# Designing an antibody against an acidic face of acyl carrier protein

The chemical problem at this site was how to cover a surface crowded with aspartates and glutamates, with a few hydrophobic side chains lying among them. Carboxylates are costly to take out of water unless they gain partners, while nonpolar groups call for close packing.

The target was an acyl carrier protein from the bacterial candidate phyla: MASIEERVRDLVIEQLGVKPEDVTPEASFIDDLGADSLDTVELVMAFEEAFDLEIPDEDAEKMVTVGDAVKYLESRQTS

The starting binder was an antibody Fv: VH: EVKLVESGGGLVKPGGSLKLSCTASGITVGEYGMSWVRQIPEKRLEWVASIESGGGTYYPDSVKGRFTISRDNVRNILYLQMSSLRSEDTALYYCARGRFFKYWGQGTLVTVSS VL: DIVMTQAAFSNPVTLGTSASISCRSTKSLLRSRGRSPLYWYLQKPGQSPQLLIYQGSMRFSGVPDRFSSSGSGTDFTLRISRVEAEDVGVYYCAQALGYSATFGGGTKLEIK

Here is the predicted structure of the unmutated complex.
């Protein structure tokens, strides 16, 4: 079973076309991974679909790094 | 279980005005981008308006200046104000979540005819 | 504007066999780093459109894995393996490179 962190890393690698070694918890989507505004909207949609939830735009704006996304998705996955 | 339900369609004469509503449940319209897409019967889909959560609005040239997208976040309703209507505006109008149209309503029919 | 072109009809298919639906854009949707902003929607008879595929090849929630999309640049293909009766409808491709999304004319899937 893939962890939330593993699933987030896989989505970021696939969506942004970046090297696995560049996808660290500290990596910024925009500044470090080179995402533009279209990339970030599409990445958020990929998170919503992978984790079966709706992410308000205000919350999406707070997800600056890969680690931010992992923490957010972990907090939303309470069964 | 996001649901979008459009209303306010009907028959209107050329040059007239009409305001469409989209009532949302399962999401808060103010927290997302929202769009209107129309479908000319048995023909193409055409995007006609979008509003960002931050309030920015976008339109194609075909409707710019005639259509205004807006919302009431308290009542959780998205609107499309249409004016200077033409026969080519006859279509089924859908509201949708986002600019990638993740969820669609059932549509409301607007007929512009003399 | 980017024009998306689809044939109006697919070749009729036998239940349980594969179908392919083509979509062509007048401008390359290839991005230097990300996936192509190509989307597929299905409109079943009497229903509104529903999202099937986003970002070129990602399946939306609840979409069976017998649906897949491939292609790059200007040419894209939606493939449906093991076609079922519930797959009948009109399939639309769309591009969303900017705020101005444009849709193909739709391809009606027919079963023999």
């Amino acid at each position: 079973m893939a962890s939330i962190e593993e699933r987030v890393r896989d989505l970021v690698i696939e969506q942004l076309g970046v090297k696995p070694e560049d996808v660290t918890p500290e990596a910024s989507f925009i500044d470090d991974l080179g995402a533009d505004s279209l990339d970030t909207v599409e990445l958020v949609m990929a998170f919503e679909e992978a984790f079966d939830l709706e992410i308000p735009d205000e919350d999406a704006e707070k997800m600056v790094t890969v680690g931010d996304a992992v923490k957010y998705l972990e907090s939303r996955q309470t069964s | 279980e996001v649901k979008l339900v459009e209303s306010g369609g009907g028959l209107v004469k050329p040059g007239g005005s009409l305001k469409l509503s989209c009532t949302a449940s399962g999401i808060t319209v103010g927290e997302y981008g929202m769009s209107w897409v129309r479908q000319i019967p048995e023909k193409r889909l055409e995007w006609v308006a979008s509003i960002e959560s931050g309030g920015g609005t976008y339109y194609p040239d075909s409707v710019k200046g005639r259509f205004t997208i807006s919302r009431d976040n308290v009542r959780n309703i998205l609107y499309l104000q249409m004016s200077s209507l033409r026969s080519e505006d006859t279509a089924l109008y859908y509201c949708a979540r986002g600019r990638f149209f993740k969820y669609w309503g059932q549509g409301t029919l607007v007929t512009v005819s003399s | 504007d980017i024009v998306m072109t689809q044939a109006a009809f697919s070749n009729p298919v036998t239940l349980g066999t594969s179908a392919s639906i083509s979509c062509r854009s007048t401008k390359s949707l290839l991005r230097s780093r990300g996936r192509s902003p190509l989307y597929w929607y299905l409109q079943k008879p009497g229903q509104s459109p529903q999202l099937l595929i986003y970002q070129g090849s990602m399946r939306f929630s609840g979409v069976p894995d017998r649906f897949s999309s491939s292609g790059s640049g200007t040419d894209f293909t939606l493939r449906i393996s093991r076609v079922e009766a519930e797959d009948v409808g009109v399939y639309y491709c769309a591009q969303a490179l900017g705020y101005s999304a444009t849709f193909g004319g739709g391809t009606k899937l027919e079963i023999k």

HC and LC denote the binder's heavy and light chains, each numbered sequentially. All structures and binding changes here were computed, and none was measured. Each design was built on, and compared with, the incumbent, the best design up to that point.

## HC phenylalanine 100 to arginine and HC tyrosine 103 to alanine

HC Phe100, in CDR-H3, lay against target Leu38, Val41, Glu42 and Met45, while HC Tyr103 packed and hydrogen-bonded with target Glu54. The calculation strongly disfavored the pair. No reliable pose emerged, so the starting design remained the incumbent. Losing either aromatic ring could have been responsible.

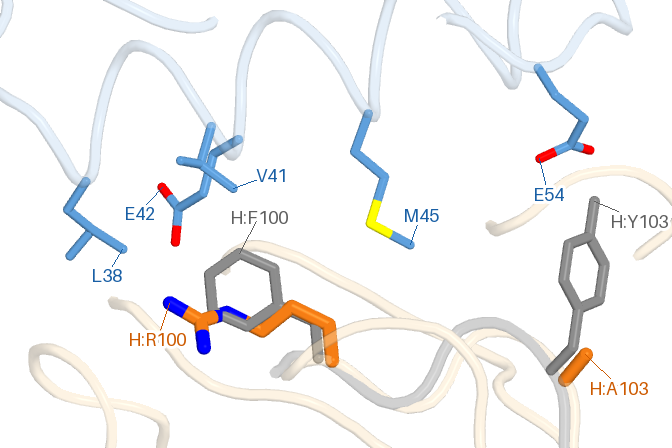
HC Arg100 and Ala103 are overlaid on the earlier pose near target Leu38, Val41, Met45 and Glu54, with old side chains gray, new ones orange and target residues blue. These views use one predicted model apiece and draw its polar contacts as dashes; the discussion ignores those that don't recur across predictions.

## HC lysine 102 to asparagine and LC arginine 33 to isoleucine

HC Lys102 formed salt bridges with target Glu48, Glu49 and Glu54 and touched Met45. LC Arg33 hydrogen-bonded to the backbone of target Gly34. Together the mutations were predicted to weaken binding greatly, and the complex could not be placed with confidence. Removing positive charge beside the glutamates was a plausible cause, though neither mutation was tested alone.

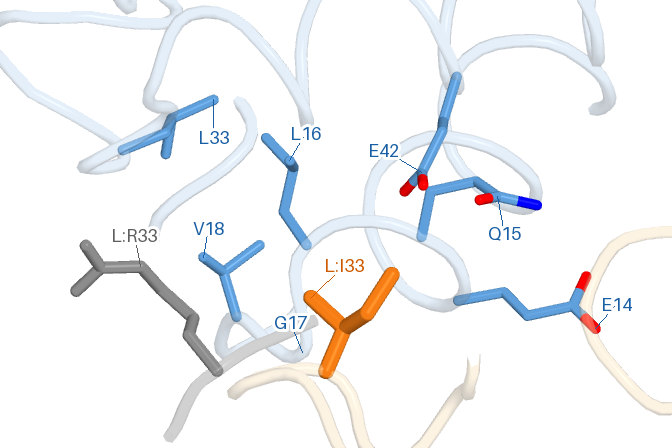
LC arginine 33 to isoleucine is shown with target Glu14, Gln15, Leu16 and Gly17.

## HC glycine 33 to proline and HC tyrosine 103 to valine

HC Gly33, in CDR-H1, only grazed target Asp57, and HC Tyr103 engaged target Glu54. The modelled interaction became much weaker, with no dependable pose. Proline lacks a backbone NH and restricts a loop, while valine has neither tyrosine's reach nor its hydroxyl, so either might have hurt.

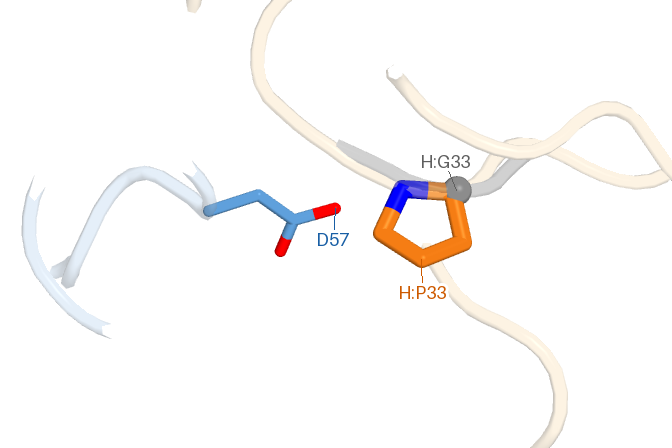
HC glycine 33 to proline is shown beside target Asp57.

## LC tyrosine 54 to aspartate

This framework tyrosine rested on target Met45, Ala46 and Glu49. Its mutation was heavily disfavored by the calculation and left the binding geometry uncertain. The position probably needed a broad ring over the methionine, and aspartate would also have brought negative charge close to target Glu49.

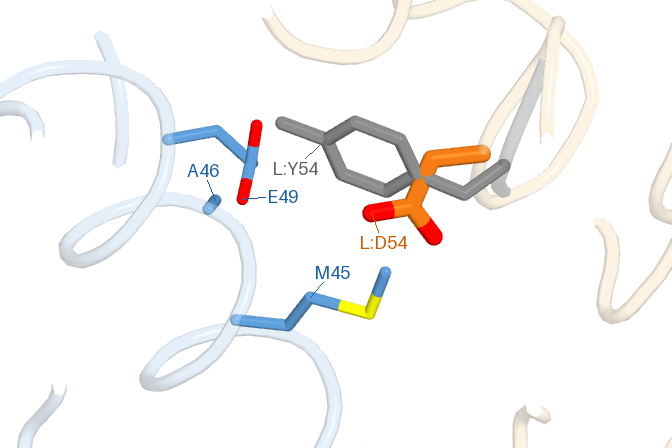
LC Asp54 is superimposed on the earlier pose with target Met45, Ala46 and Glu49.

## HC serine 53 to leucine and LC arginine 31 to glutamate

HC Ser53 hydrogen-bonded to target Asp57. LC Arg31 paired with target Asp36 and Asp39 and leaned on Leu38. Predicted binding fell sharply, and no convincing pose was found. Reversing a charge beside the aspartates likely caused repulsion, but the lost serine hydroxyl may also have mattered.

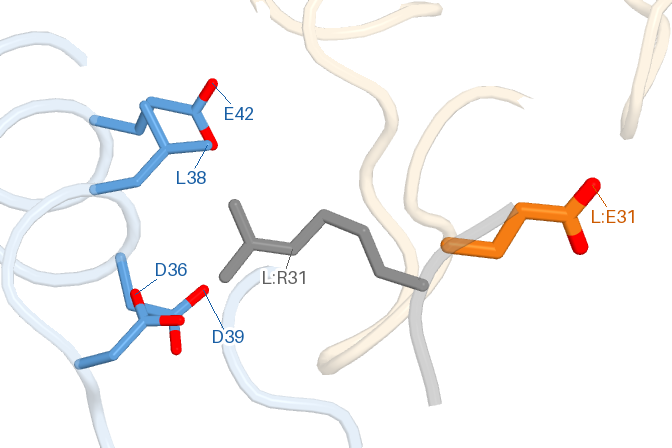
LC Glu31 is placed on the earlier pose among target Asp36, Leu38, Asp39 and Glu42.

## HC arginine 97 to phenylalanine

At the base of CDR-H3, HC Arg97 made salt bridges with target Glu48 and Glu54. This mutation alone made the modelled interaction far weaker and gave no trustworthy pose. A nonpolar ring presumably left those carboxylates poorly compensated.

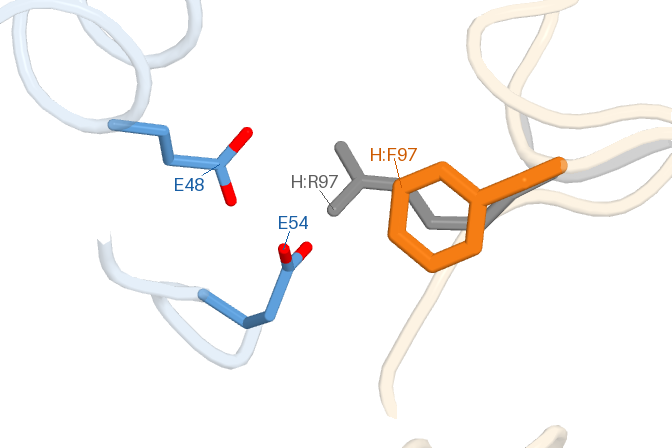
HC Phe97 is overlaid on the earlier pose beside target Glu48 and Glu54.

## LC serine 32 to arginine and LC arginine 33 to asparagine

In CDR-L1, LC Ser32 had no consistent target contact, and LC Arg33 touched target Gly34 and bonded to its backbone. The calculation favored this design, which became the incumbent. LC Asn33 hydrogen-bonded to the target's Gln15 backbone and to Asp39, and packed against Leu16. LC Arg32 found no stable partner but preserved the loop's net charge. The shorter amide may have fitted better, although the contributions were not separated.

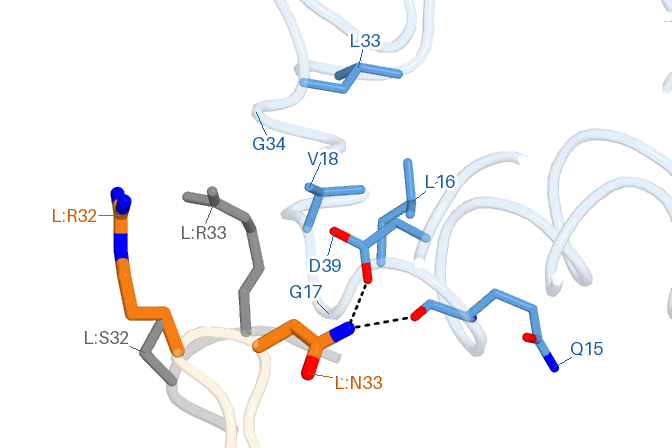
LC Arg32 and Asn33 are shown with target Gln15, Leu16, Gly34 and Asp39.

## HC glycine 33 to leucine and LC serine 61 to tyrosine

In the incumbent, HC Gly33 and LC Ser61 used their backbones to hydrogen-bond with target Asp57 and Glu49, respectively. Predicted binding was essentially unchanged, and the mutations were not kept. Both bonds survived, while LC Arg35 lost its packing against target Gln15. The larger side chains apparently found nothing useful to add.

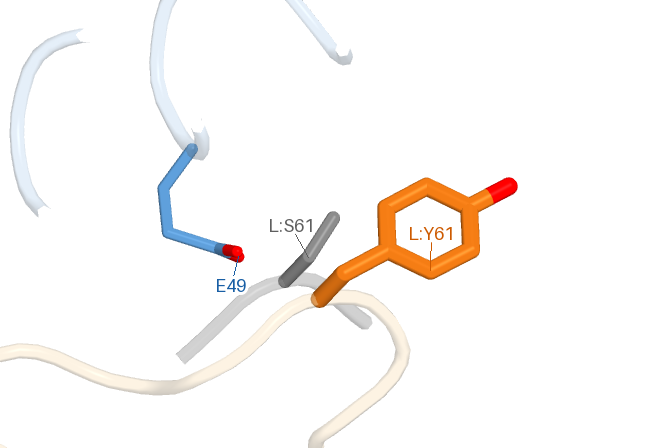
LC serine 61 to tyrosine is shown next to target Glu49.

## LC serine 61 to arginine

LC Ser61, in CDR-L2, still offered only its backbone bond to target Glu49. Arginine here was predicted to strengthen binding and was carried forward. It kept that bond, formed salt bridges with target Glu49, Asp52 and Glu54, and reached the backbones of Glu48 and Leu53. Since tyrosine had added no contacts, a long, positively charged donor probably mattered more than bulk.

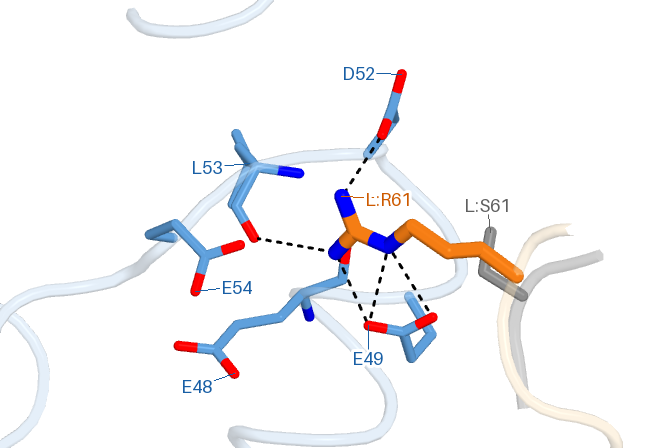
LC serine 61 to arginine is shown with target Glu48, Glu49, Asp52, Leu53 and Glu54.

## LC methionine 58 to lysine and LC phenylalanine 60 to tryptophan

Also in CDR-L2, LC Met58 brushed target Glu14 and Gln15, and LC Phe60 covered target Met45 and Glu49. The modelled interaction grew stronger, making this the new incumbent. LC Lys58 gained a salt bridge to target Glu14 and a hydrogen bond to Gln15, while LC Trp60 retained the ring's partners.

Nearby, LC Tyr39 gained packing on target Met45, HC Lys102 lost target Met45 and Glu49, and LC Arg35 gave up target Glu14. Better polar matching, a larger ring or both could have explained the net gain.

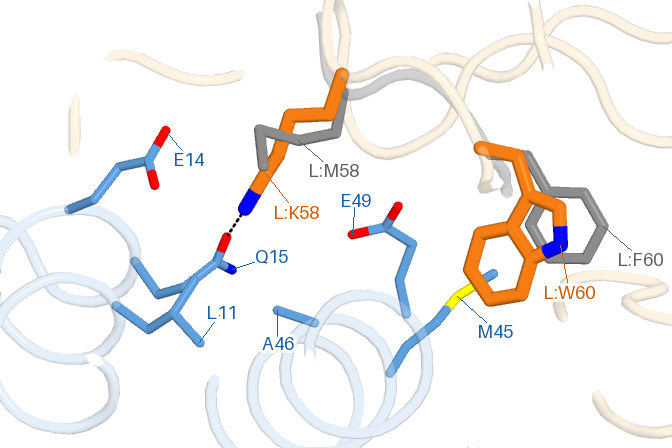
LC Lys58 and Trp60 are shown with target Glu14, Gln15, Met45 and Glu49.

## HC phenylalanine 100 to lysine and LC alanine 96 to tryptophan

HC Phe100 spanned target Leu38, Val41, Glu42 and Met45, whereas LC Ala96, in CDR-L3, scarcely reached Leu38. This combination was strongly disfavored by the calculation. HC Lys100 held only target Met45, and LC Trp96 remained marginal. As with the earlier arginine, a cation seemed a poor substitute on this largely nonpolar patch, though both designs carried a second mutation.

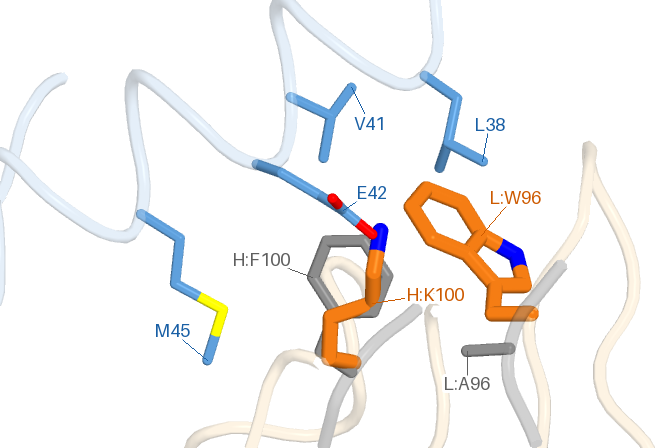
HC Lys100 and LC Trp96 are shown with target Leu38, Val41, Glu42 and Met45.

## HC tyrosine 32 to histidine and LC glutamine 55 to arginine

HC Tyr32 lay along target Glu54, Ile55 and Pro56, and LC Gln55 hydrogen-bonded to target Gln15 and the Glu42 backbone. The result was a large predicted loss of binding. HC His32 only skimmed its neighbors. LC Arg55 gained a salt bridge to target Glu42, but LC Asn33 lost its bond to the target's Gln15 backbone. Lost packing or crowding by the arginine may have outweighed the new ion pair.

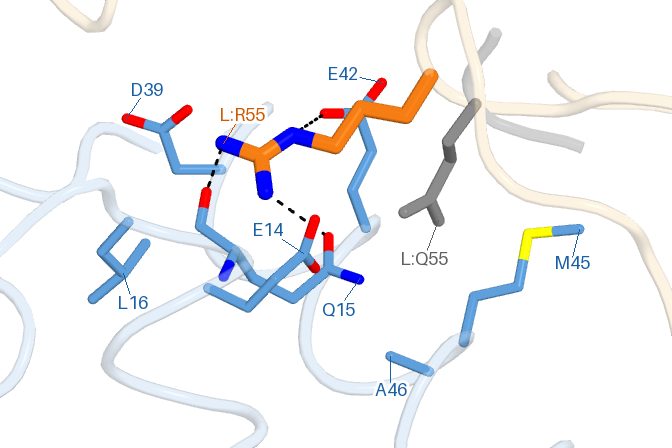
LC glutamine 55 to arginine is shown among target Glu14, Gln15, Asp39 and Glu42.

## LC asparagine 33 to valine and LC tyrosine 54 to glutamate

LC Asn33 contacted the target's Gln15 backbone and Leu16, and LC Tyr54 packed against target Met45 and Glu49. Modelled binding dropped steeply, leaving no credible pose. Glutamate likely shared aspartate's problems at this position, and valine could not supply the amide's hydrogen bond.

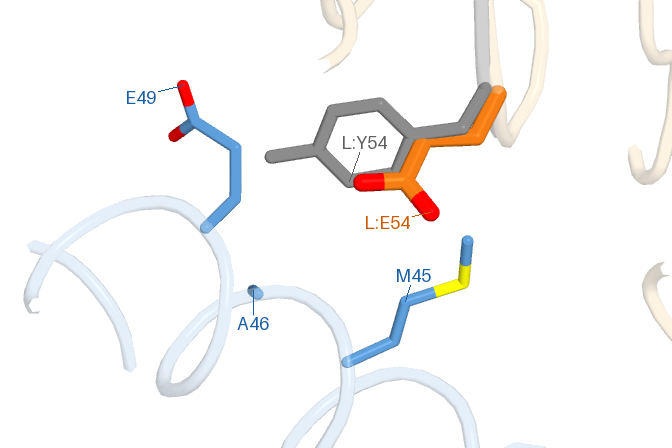
LC Glu54 is laid onto the earlier pose near target Met45, Ala46 and Glu49.

## LC proline 37 to arginine

LC Pro37, in CDR-L1, sat lightly against target Leu38 and Glu42. Its replacement was predicted to weaken binding. LC Arg37 packed against both and formed salt bridges with target Asp39 and Glu42, yet LC Arg31 lost target Leu38 and LC Lys58 lost its bond to target Gln15. The new contacts alone did not explain the outcome; proline may have been holding the loop in shape.

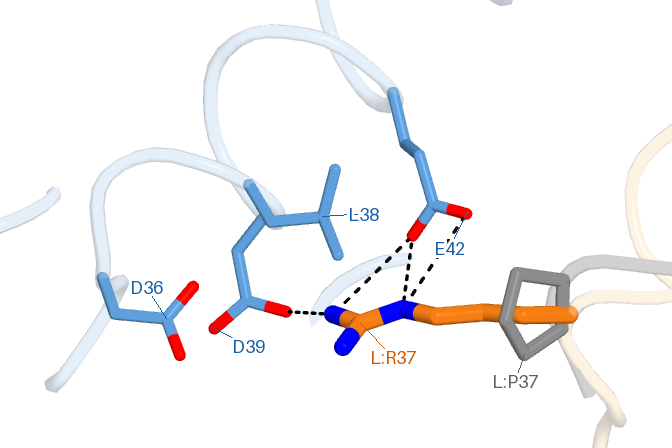
LC proline 37 to arginine is shown with target Asp36, Leu38, Asp39 and Glu42.

## HC glutamate 31 to aspartate

HC Glu31 touched target Pro56 and shared a backbone-to-backbone hydrogen bond with target Asp57. The calculation showed no clear preference, so the incumbent stood. Aspartate kept both contacts, suggesting that side-chain length mattered little here.

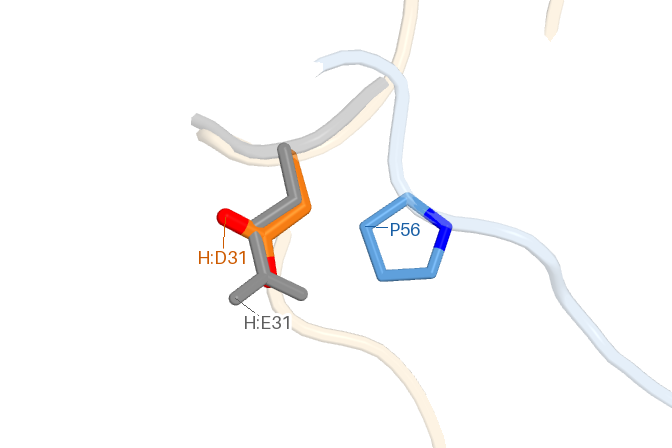
HC glutamate 31 to aspartate is shown beside target Pro56.

## LC arginine 35 to leucine and LC leucine 97 to phenylalanine

LC Arg35 packed against target Gln15 and bonded to its backbone, while LC Leu97 was at the fringe of target Leu38. The modelled interaction held about level, and neither mutation was adopted. LC Leu35 kept the packing without the hydrogen bond, and LC Phe97 settled against target Leu38. A small loss and a small gain may have cancelled.

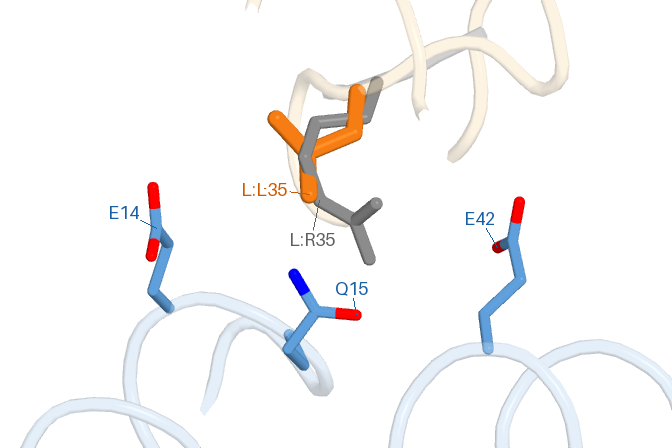
LC arginine 35 to leucine is shown with target Glu14, Gln15 and Glu42.

## HC tyrosine 103 to serine and LC tyrosine 54 to histidine

HC Tyr103 held target Glu54, and LC Tyr54 covered target Met45 and Glu49. Replacing both was predicted to weaken binding severely. HC Ser103 made no lasting contact, and LC His54 kept target Met45 but traded Glu49 for Glu42. HC Tyr32 also lost target Glu54 and Ile55, suggesting that the interface had shifted without the larger rings.

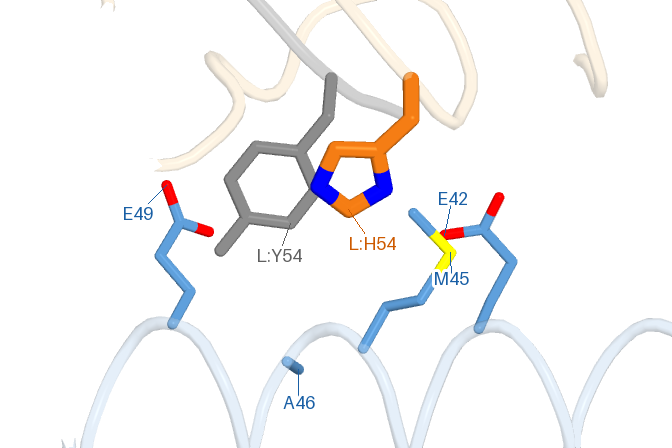
LC tyrosine 54 to histidine is shown with target Glu42, Met45, Ala46 and Glu49.

## The resulting design

The best design carried serine 32 to arginine, arginine 33 to asparagine, methionine 58 to lysine, phenylalanine 60 to tryptophan and serine 61 to arginine, all in the LC. The calculation favored it far above the start, with a confidently modelled interface.

Its sequence was: VH: EVKLVESGGGLVKPGGSLKLSCTASGITVGEYGMSWVRQIPEKRLEWVASIESGGGTYYPDSVKGRFTISRDNVRNILYLQMSSLRSEDTALYYCARGRFFKYWGQGTLVTVSS VL: DIVMTQAAFSNPVTLGTSASISCRSTKSLLRRNGRSPLYWYLQKPGQSPQLLIYQGSKRWRGVPDRFSSSGSGTDFTLRISRVEAEDVGVYYCAQALGYSATFGGGTKLEIK

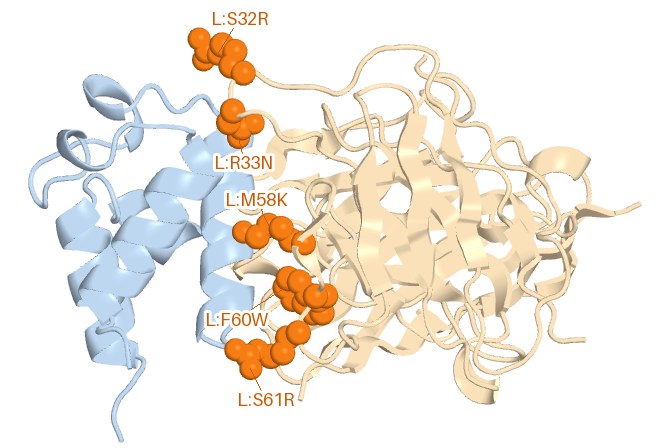
The final complex is shown with the target pale blue, the binder pale orange and the mutated side chains as orange spheres.

## What the target wanted from a binder

The predictions favored cations facing the target's acidic clusters: HC Arg97 and Lys102 at Glu48 and Glu54, LC Arg31 at Asp36 and Asp39, LC Lys58 at Glu14, and LC Arg61 near Glu49 and Asp52. They favored aromatic cover around target Met45 from HC Phe100, LC Tyr54 and LC Trp60, and along the target's Glu54 loop from HC Tyr32 and Tyr103. Neutral amides at LC 33 and 55 suited target Gln15. Single mutations supported HC Arg97, LC Tyr54, LC Arg61 and the LC Pro37 in CDR-L1; the other preferences rested on contacts and paired mutations.

The calculations argued against acids at LC 31 or 54, stripping cations from CDR-H3, and shrinking or charging the contacting rings. Nor was positive charge enough, since designs with arginine at LC 37 or 55 gained salt bridges and still lost predicted binding. New cations were favored where they reached carboxylates while leaving the aromatic packing and loop shape intact.